Researcher: The target is a glutaredoxin family protein from Micrococcaceae: MTASVLEAPANTSAGSDFTLEIYSKPACVQCGAAHRKARKNGIVFVDARLHEDNELNQEAVRELGISLGVASAPLCIIRAADGTITDSWGGFNPGKMDEWADRLPMTPEAAAKKAAEIAAASTELLAA

The starting nanobody, numbered sequentially along its chain, is: EVQLVESGGGLVQAGGSLRLSCVASGIILNPFSVAWYRQPPGNERDWVATIFVDTTYYADSVKGRFTVSRDNAKNTLYLQMNSLEPEDTATYYCWDSLKNIWGQGTLVTVSS

A model of the two together, with the target as the first chain:
Amino acid sequence: MTASVLEAPANTSAGSDFTLEIYSKPACVQCGAAHRKARKNGIVFVDARLHEDNELNQEAVRELGISLGVASAPLCIIRAADGTITDSWGGFNPGKMDEWADRLPMTPEAAAKKAAEIAAASTELLAA
Amino acid sequence: EVQLVESGGGLVQAGGSLRLSCVASGIILNPFSVAWYRQPPGNERDWVATIFVDTTYYADSVKGRFTVSRDNAKNTLYLQMNSLEPEDTATYYCWDSLKNIWGQGTLVTVSS
């Protein structure tokens, strides 16, 4: 789904709250790029590294990707707060990340930085 | 084998508190994909709360009264339920959204 944000399924008042899951695997360049982009933007995400010792998790993620039509790592999933999947993509896709960024939780560090930037912009406006 | 086991349910008076636990075995509970649902007698399961990394989400009916939290060292998810009302009576379930695995549930009964 690449459309603008709409309310999640009707049975939840948390339909405007979303989460990002990034299912990565070892030695994956696009996974690294996705992580760096998310961290740069202060996006809270699940770093769901596929553990070599947990075949059940690896298989579940592979089957989930097949059902979503995603063929490349990382598998990226946007869920509503109740756990339903709202969007998905594969590989490094900064456009998708940018599309969702304002609707995803921020890290505390990013929230503080944004607050400082807003304060600085307000000071600049007053001084001009 | 992946297994979610809820505990801590019981009978409590309205206005009281309970703390539910969900212990995972067979996987490490990552910060993602663990939620509380409840099923009132004779009804469908309703979403209650989710913890995603350090961010928490709540259904409107429980917001301000329930707190979801996590202890990584114990591989355990918690639901602290305060100011309980008779309408909170339900079997409470833990859910792993990646594997679509539910626990067996723990019954909470709130009497007036």

How does it sit?

Modeller: All structures and binding effects here are predictions, not experimental results. The binder's CDR1 Phe32 and CDR2 Phe52 lie against target strands, at Tyr23 and Thr19 respectively. CDR3 Leu98 meets a target helix at Ala60 and Val61, while framework Tyr37 and Trp47 contact the target loop at Ala81 and Asp82.

Researcher: Take CDR2 valine 53 to glycine and tyrosine 57 to arginine. The valine touches target Val44 and Val46; the tyrosine, Asp17, Thr19 and Ala81.

Modeller: The modelled interaction gets stronger, making this the current lead. The pose shifts, Arg57 forms a salt bridge with target Asp17, and binder Ser33 gains a hydrogen bond to Glu21. Charge pairing plausibly helps, but neither swap is isolated.

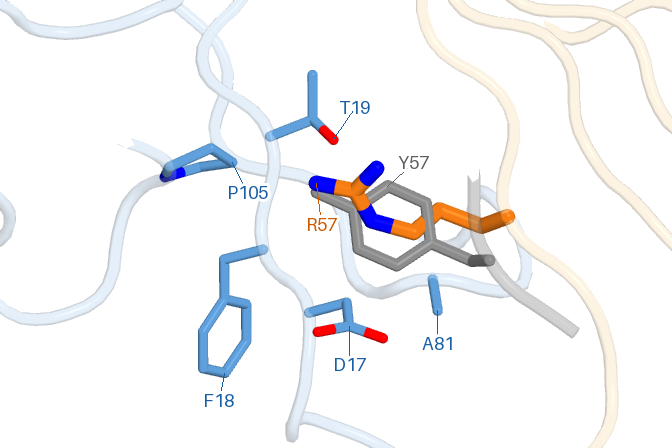
Tyrosine 57 to arginine near target Asp17 and Ala81, with the old side chain gray, the new orange and target residues blue. Throughout, dashed lines are the polar contacts of just the one model drawn; the text follows the consensus of the predictions, so the two can differ.

Researcher: What about CDR1 serine 33 to asparagine? The serine bonds to target Glu21 and touches Arg79.

Modeller: The modelled interaction gets much weaker, with no reliable placement of the binder. Asparagine can also form hydrogen bonds, but may be too large here.

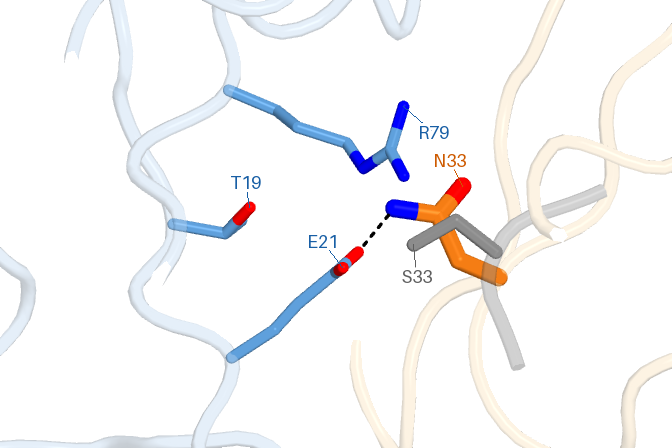
Serine 33 to asparagine near target Glu21 and Arg79.

Researcher: And CDR1 phenylalanine 32 to tyrosine? It lies against target Tyr23, Ala48, Leu50 and Asn57.

Modeller: Predicted binding is about unchanged, so the lead stands. Tyrosine bonds to target Asp53 but leaves Ala48 and Leu50, perhaps an even trade.

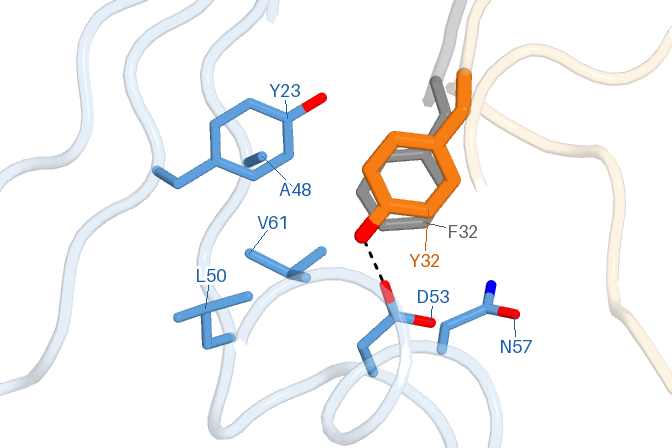
Phenylalanine 32 to tyrosine near target Tyr23 and Asp53.

Researcher: In CDR3, leucine 98 to phenylalanine? The leucine touches target Tyr23, Ala60 and Val61.

Modeller: That weakens the modelled interaction. The ring adds target Leu64, but binder Pro31 and Lys99 each lose a contact, so its bulk may displace other parts of the interface.

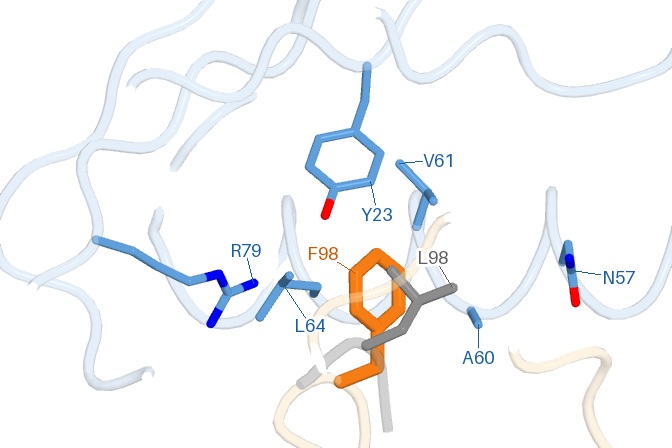
Leucine 98 to phenylalanine near target Tyr23, Val61 and Leu64.

Researcher: Suppose leucine 98 goes to arginine, with serine 97 to alanine? That serine only grazes target Arg79.

Modeller: The modelled interaction is far weaker, and no dependable pose emerges. A charge in leucine's largely hydrophobic patch is a likely cost, though the alanine could contribute.

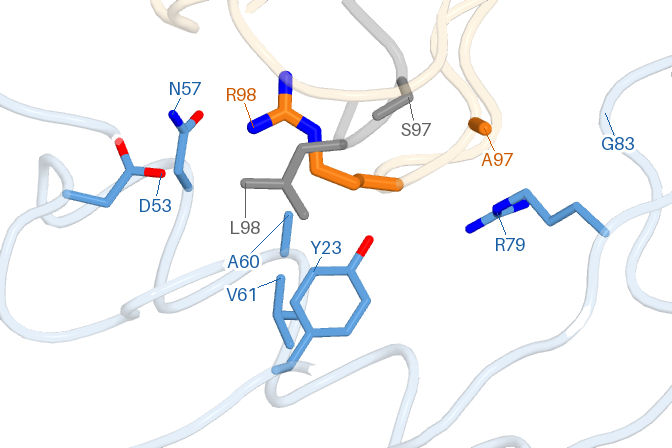
Leucine 98 to arginine and serine 97 to alanine near target Val61 and Arg79.

Researcher: And serine 97 to proline, from that same light contact?

Modeller: This step strengthens the modelled interaction and becomes the current lead. Pro97 rests on target Arg79, and binder Trp95 gains Thr84. Proline restricts the backbone, which may hold CDR3 in a suitable shape.

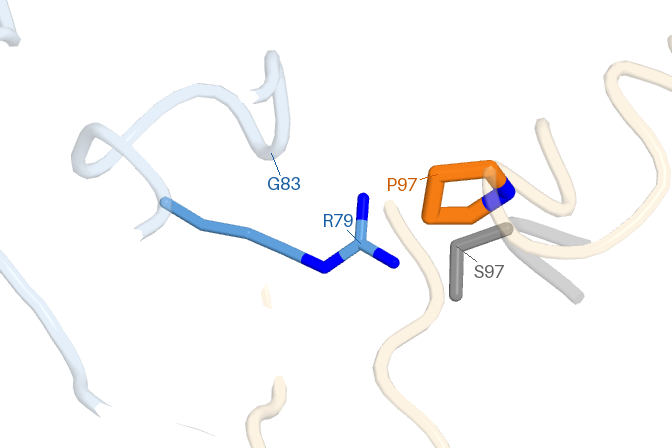
Serine 97 to proline near target Arg79 and Gly83.

Researcher: What of arginine 57 to serine? The arginine lies along target Asp17 and Ala81.

Modeller: Much weaker, in the model. Serine scarcely reaches Asp17, suggesting that this position needs length, and perhaps positive charge.

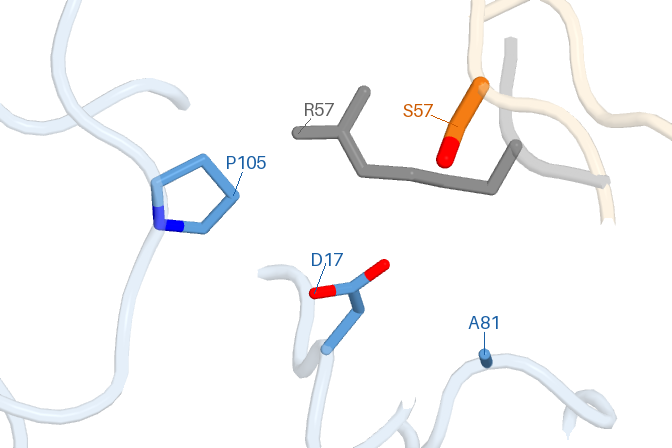
Arginine 57 to serine near target Asp17 and Ala81.

Researcher: Phenylalanine 52 to tyrosine? The ring sits against target Thr19, Arg79 and Ala81.

Modeller: The modelled interaction weakens sharply, leaving no convincing pose. The added hydroxyl may lack room or a bonding partner.

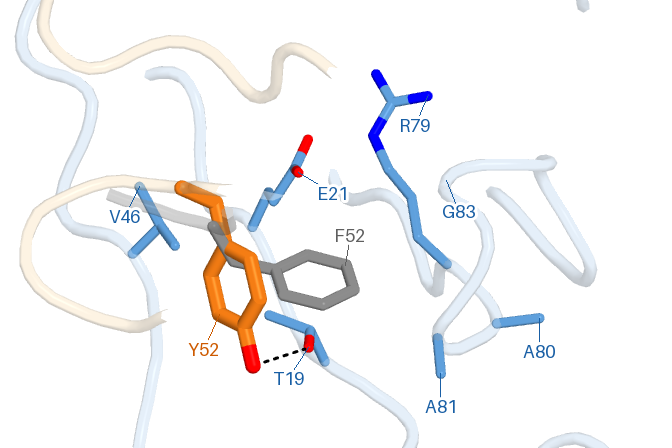
Phenylalanine 52 to tyrosine near target Thr19, Arg79 and Ala81.

Researcher: Consider CDR1 isoleucine 28 to serine with leucine 98 to phenylalanine. The isoleucine's backbone bonds to target Asn57; the leucine now touches Ala60, Val61 and Leu64.

Modeller: Together they make the modelled interaction much weaker. Ser28 keeps its backbone bond and adds one to target Asn54, while Phe98 adds Tyr23, so the contacts don't explain the loss. Phenylalanine alone was unfavorable earlier and may share the blame.

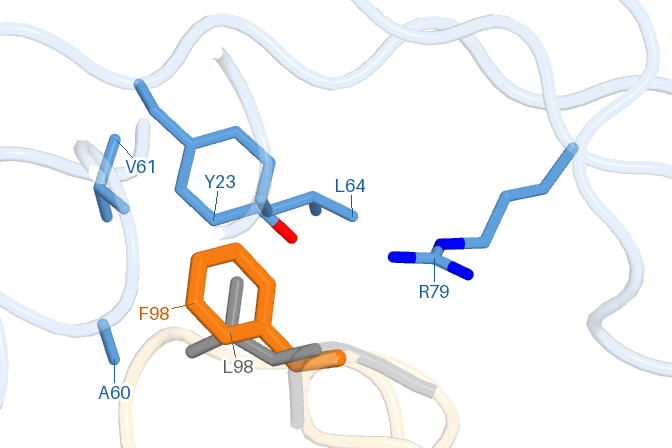
Leucine 98 to phenylalanine near target Tyr23, Ala60 and Leu64.

Researcher: How about CDR2 threonine 50 to lysine? It hydrogen-bonds to the backbone of target Ala81.

Modeller: Predicted binding falls steeply, and the binder's placement becomes uncertain. A long, charged side chain probably cannot replace threonine's short-range bond.

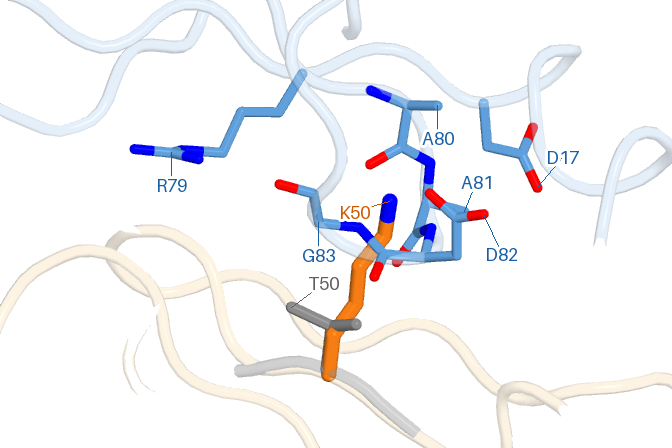
Threonine 50 to lysine, laid onto the earlier design's pose, near target Ala81 and Asp82.

Researcher: Phenylalanine 52 to valine, in its site among target Thr19, Arg79 and Ala81?

Modeller: The modelled interaction gets far weaker. Valine touches Thr19, Glu21 and Val46 but misses Arg79 and Ala81, and binder Ser33 loses its Glu21 bond. Alongside the tyrosine result, this suggests a site closely fitted to phenylalanine.

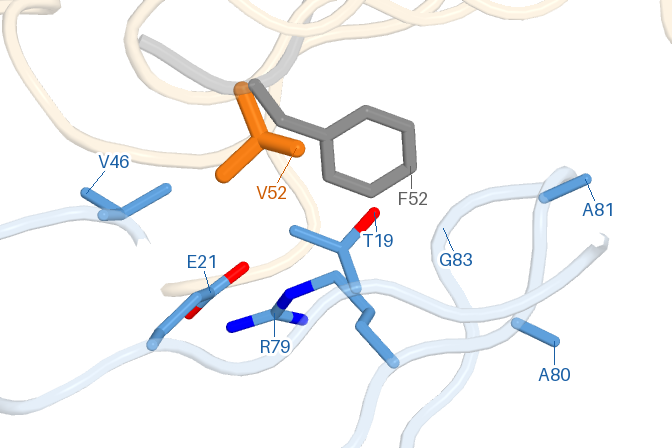
Phenylalanine 52 to valine near target Thr19, Glu21 and Val46.

Researcher: Leucine 98 to tyrosine, against target Ala60, Val61 and Leu64?

Modeller: A weaker modelled interaction results. Tyrosine keeps only Leu64, and binder Pro97 leaves Arg79. Both rings tried here seem to fit the helix less well than leucine.

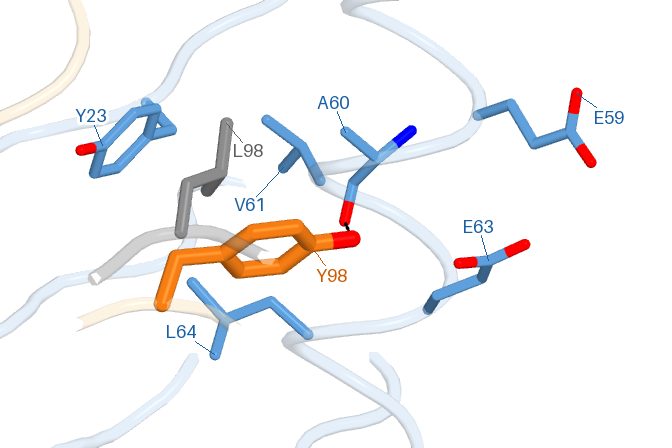
Leucine 98 to tyrosine near target Ala60, Val61 and Leu64.

Researcher: CDR3 asparagine 100 to glutamine? The asparagine just brushes target Val5.

Modeller: The modelled interaction weakens. Glutamine brushes target Leu64 instead, and such faint contacts offer no clear explanation.

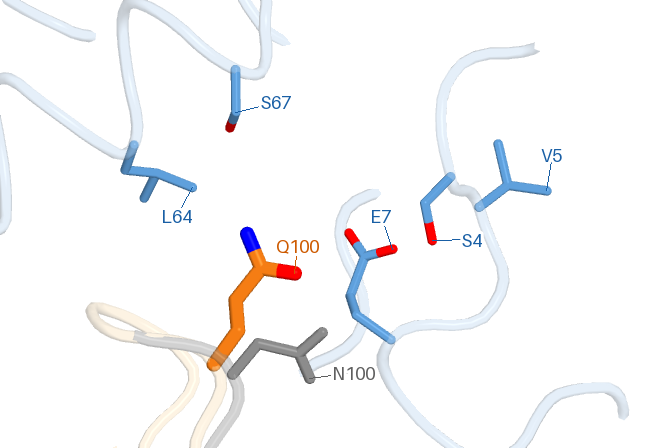
Asparagine 100 to glutamine near target Val5 and Leu64.

Researcher: What happens with serine 33 to tyrosine, where the serine bonds to target Glu21?

Modeller: Modelled binding is much weaker, without a trustworthy pose. Both larger replacements behave alike, which points to limited space.

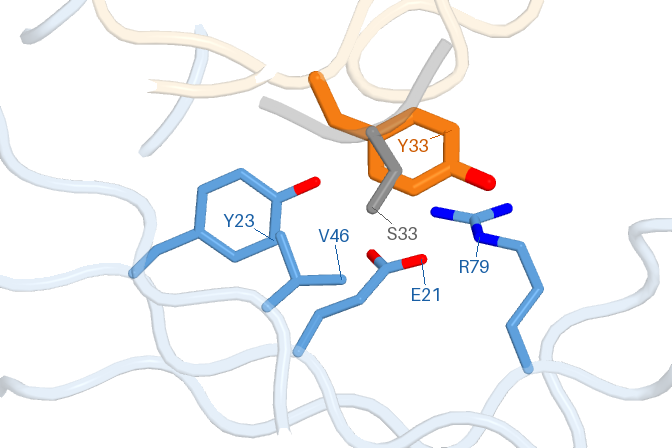
Serine 33 to tyrosine near target Glu21 and Arg79.

Researcher: Take CDR1 glycine 26 to leucine with CDR3 lysine 99 to arginine. The glycine grazes target Leu56; the lysine touches Ala60 and forms a salt bridge with Glu63.

Modeller: The modelled interaction gets stronger, and the pair joins the current lead. Leu26 packs against target Leu56. Arg99 keeps Ala60 and trades the salt bridge for hydrogen bonds to Asn57 and the Leu56 backbone. Binder Arg57 also gains bonds to target Thr19 and the Phe18 backbone. Either swap could be responsible, through hydrophobic contact or extra hydrogen bonding.

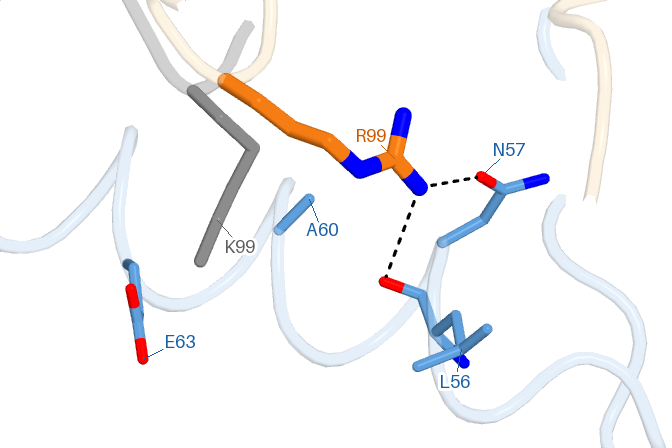
Lysine 99 to arginine near target Leu56, Asn57 and Glu63.

Researcher: And phenylalanine 32 to leucine with glycine 53 to leucine? The ring touches target Tyr23, Ala48 and Asn57; the glycine hardly meets Val46.

Modeller: This step greatly weakens the modelled interaction. The pose shifts, Leu32 keeps only Tyr23, and Leu53 meets target Val5 and Val46. Binder Ser33 and Phe52 both lose contacts. The missing ring, the added bulk or both may be responsible.

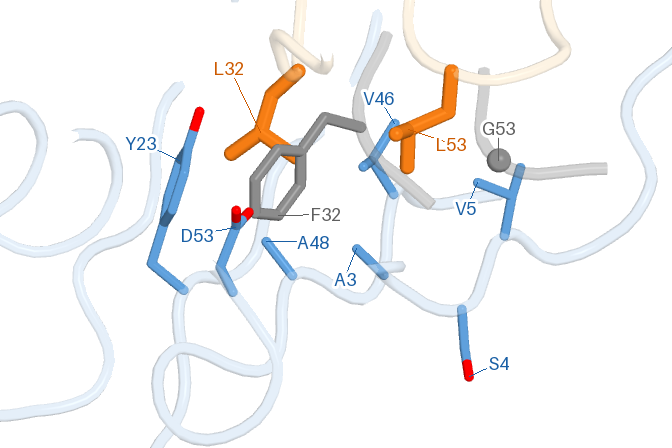
Phenylalanine 32 to leucine and glycine 53 to leucine near target Tyr23 and Val46.

Researcher: What if phenylalanine 32 to leucine comes with proline 97 to valine? The proline rests on target Arg79.

Modeller: The modelled interaction is again far weaker. Leu32 only skims target Tyr23, Asp53 and Asn57, while Val97 touches Arg79 and Gly83. Leucine 32 appears in both pairs, hinting that the ring matters, though losing proline's rigidity could also hurt.

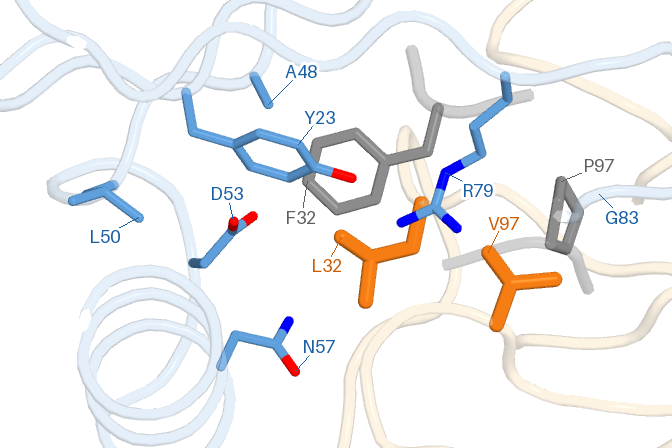
Phenylalanine 32 to leucine and proline 97 to valine near target Tyr23 and Arg79.

Researcher: Phenylalanine 32 to tyrosine with arginine 57 to tyrosine? The phenylalanine has the same neighbors; the arginine touches target Ala81 and bonds to Asp17, Phe18 and Thr19.

Modeller: The modelled interaction gets weaker. Tyr32 bonds to target Asp53, while Tyr57 touches Asp17, Thr19 and Ala81 without a salt bridge or hydrogen bonds. Since Tyr32 alone was roughly neutral earlier, losing arginine is the likelier cause.

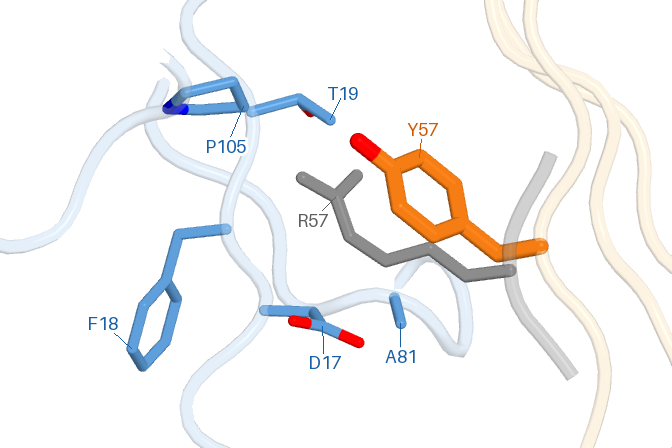
Arginine 57 to tyrosine near target Asp17, Phe18 and Thr19.

Researcher: Which design is best overall?

Modeller: The current lead, carrying Leu26, Gly53, Arg57, Pro97 and Arg99. Its modelled interaction is far stronger than at the start, and its interface is confidently predicted: EVQLVESGGGLVQAGGSLRLSCVASLIILNPFSVAWYRQPPGNERDWVATIFGDTTRYADSVKGRFTVSRDNAKNTLYLQMNSLEPEDTATYYCWDPLRNIWGQGTLVTVSS

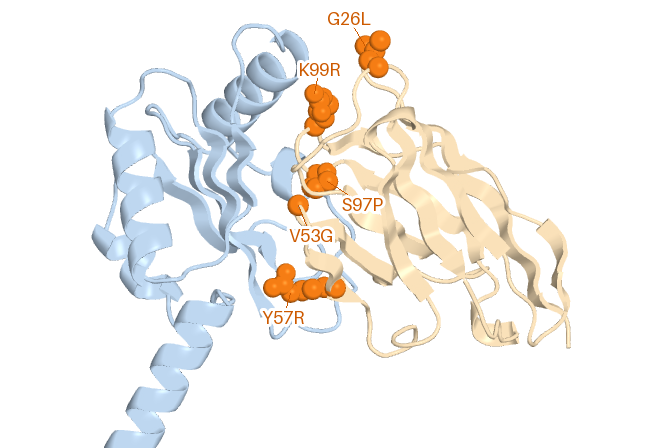
The final complex, with the target pale blue, the binder pale orange and side chains that differ from the start as orange spheres.

Researcher: So what does this target want from a binder?

Modeller: Along the target's strands, the predictions favor phenylalanine at binder position 52, a small serine at 33 facing Glu21, arginine at 57 facing Asp17, and probably an aromatic ring at 32 against Tyr23. Threonine at 50 suits the target's Ala81 backbone, and proline at 97 suits Arg79. Against the target's helix they favor leucine at 98, plus leucine at 26 and arginine at 99, supported only as a pair. Glycine at 53 likewise appears only alongside another swap.

The predictions argue against enlarging 33, lysine at 50, tyrosine or valine at 52, shortening 57, aromatic rings at 98 and glutamine at 100. Extra contacts at one position do not guarantee a better predicted fit overall.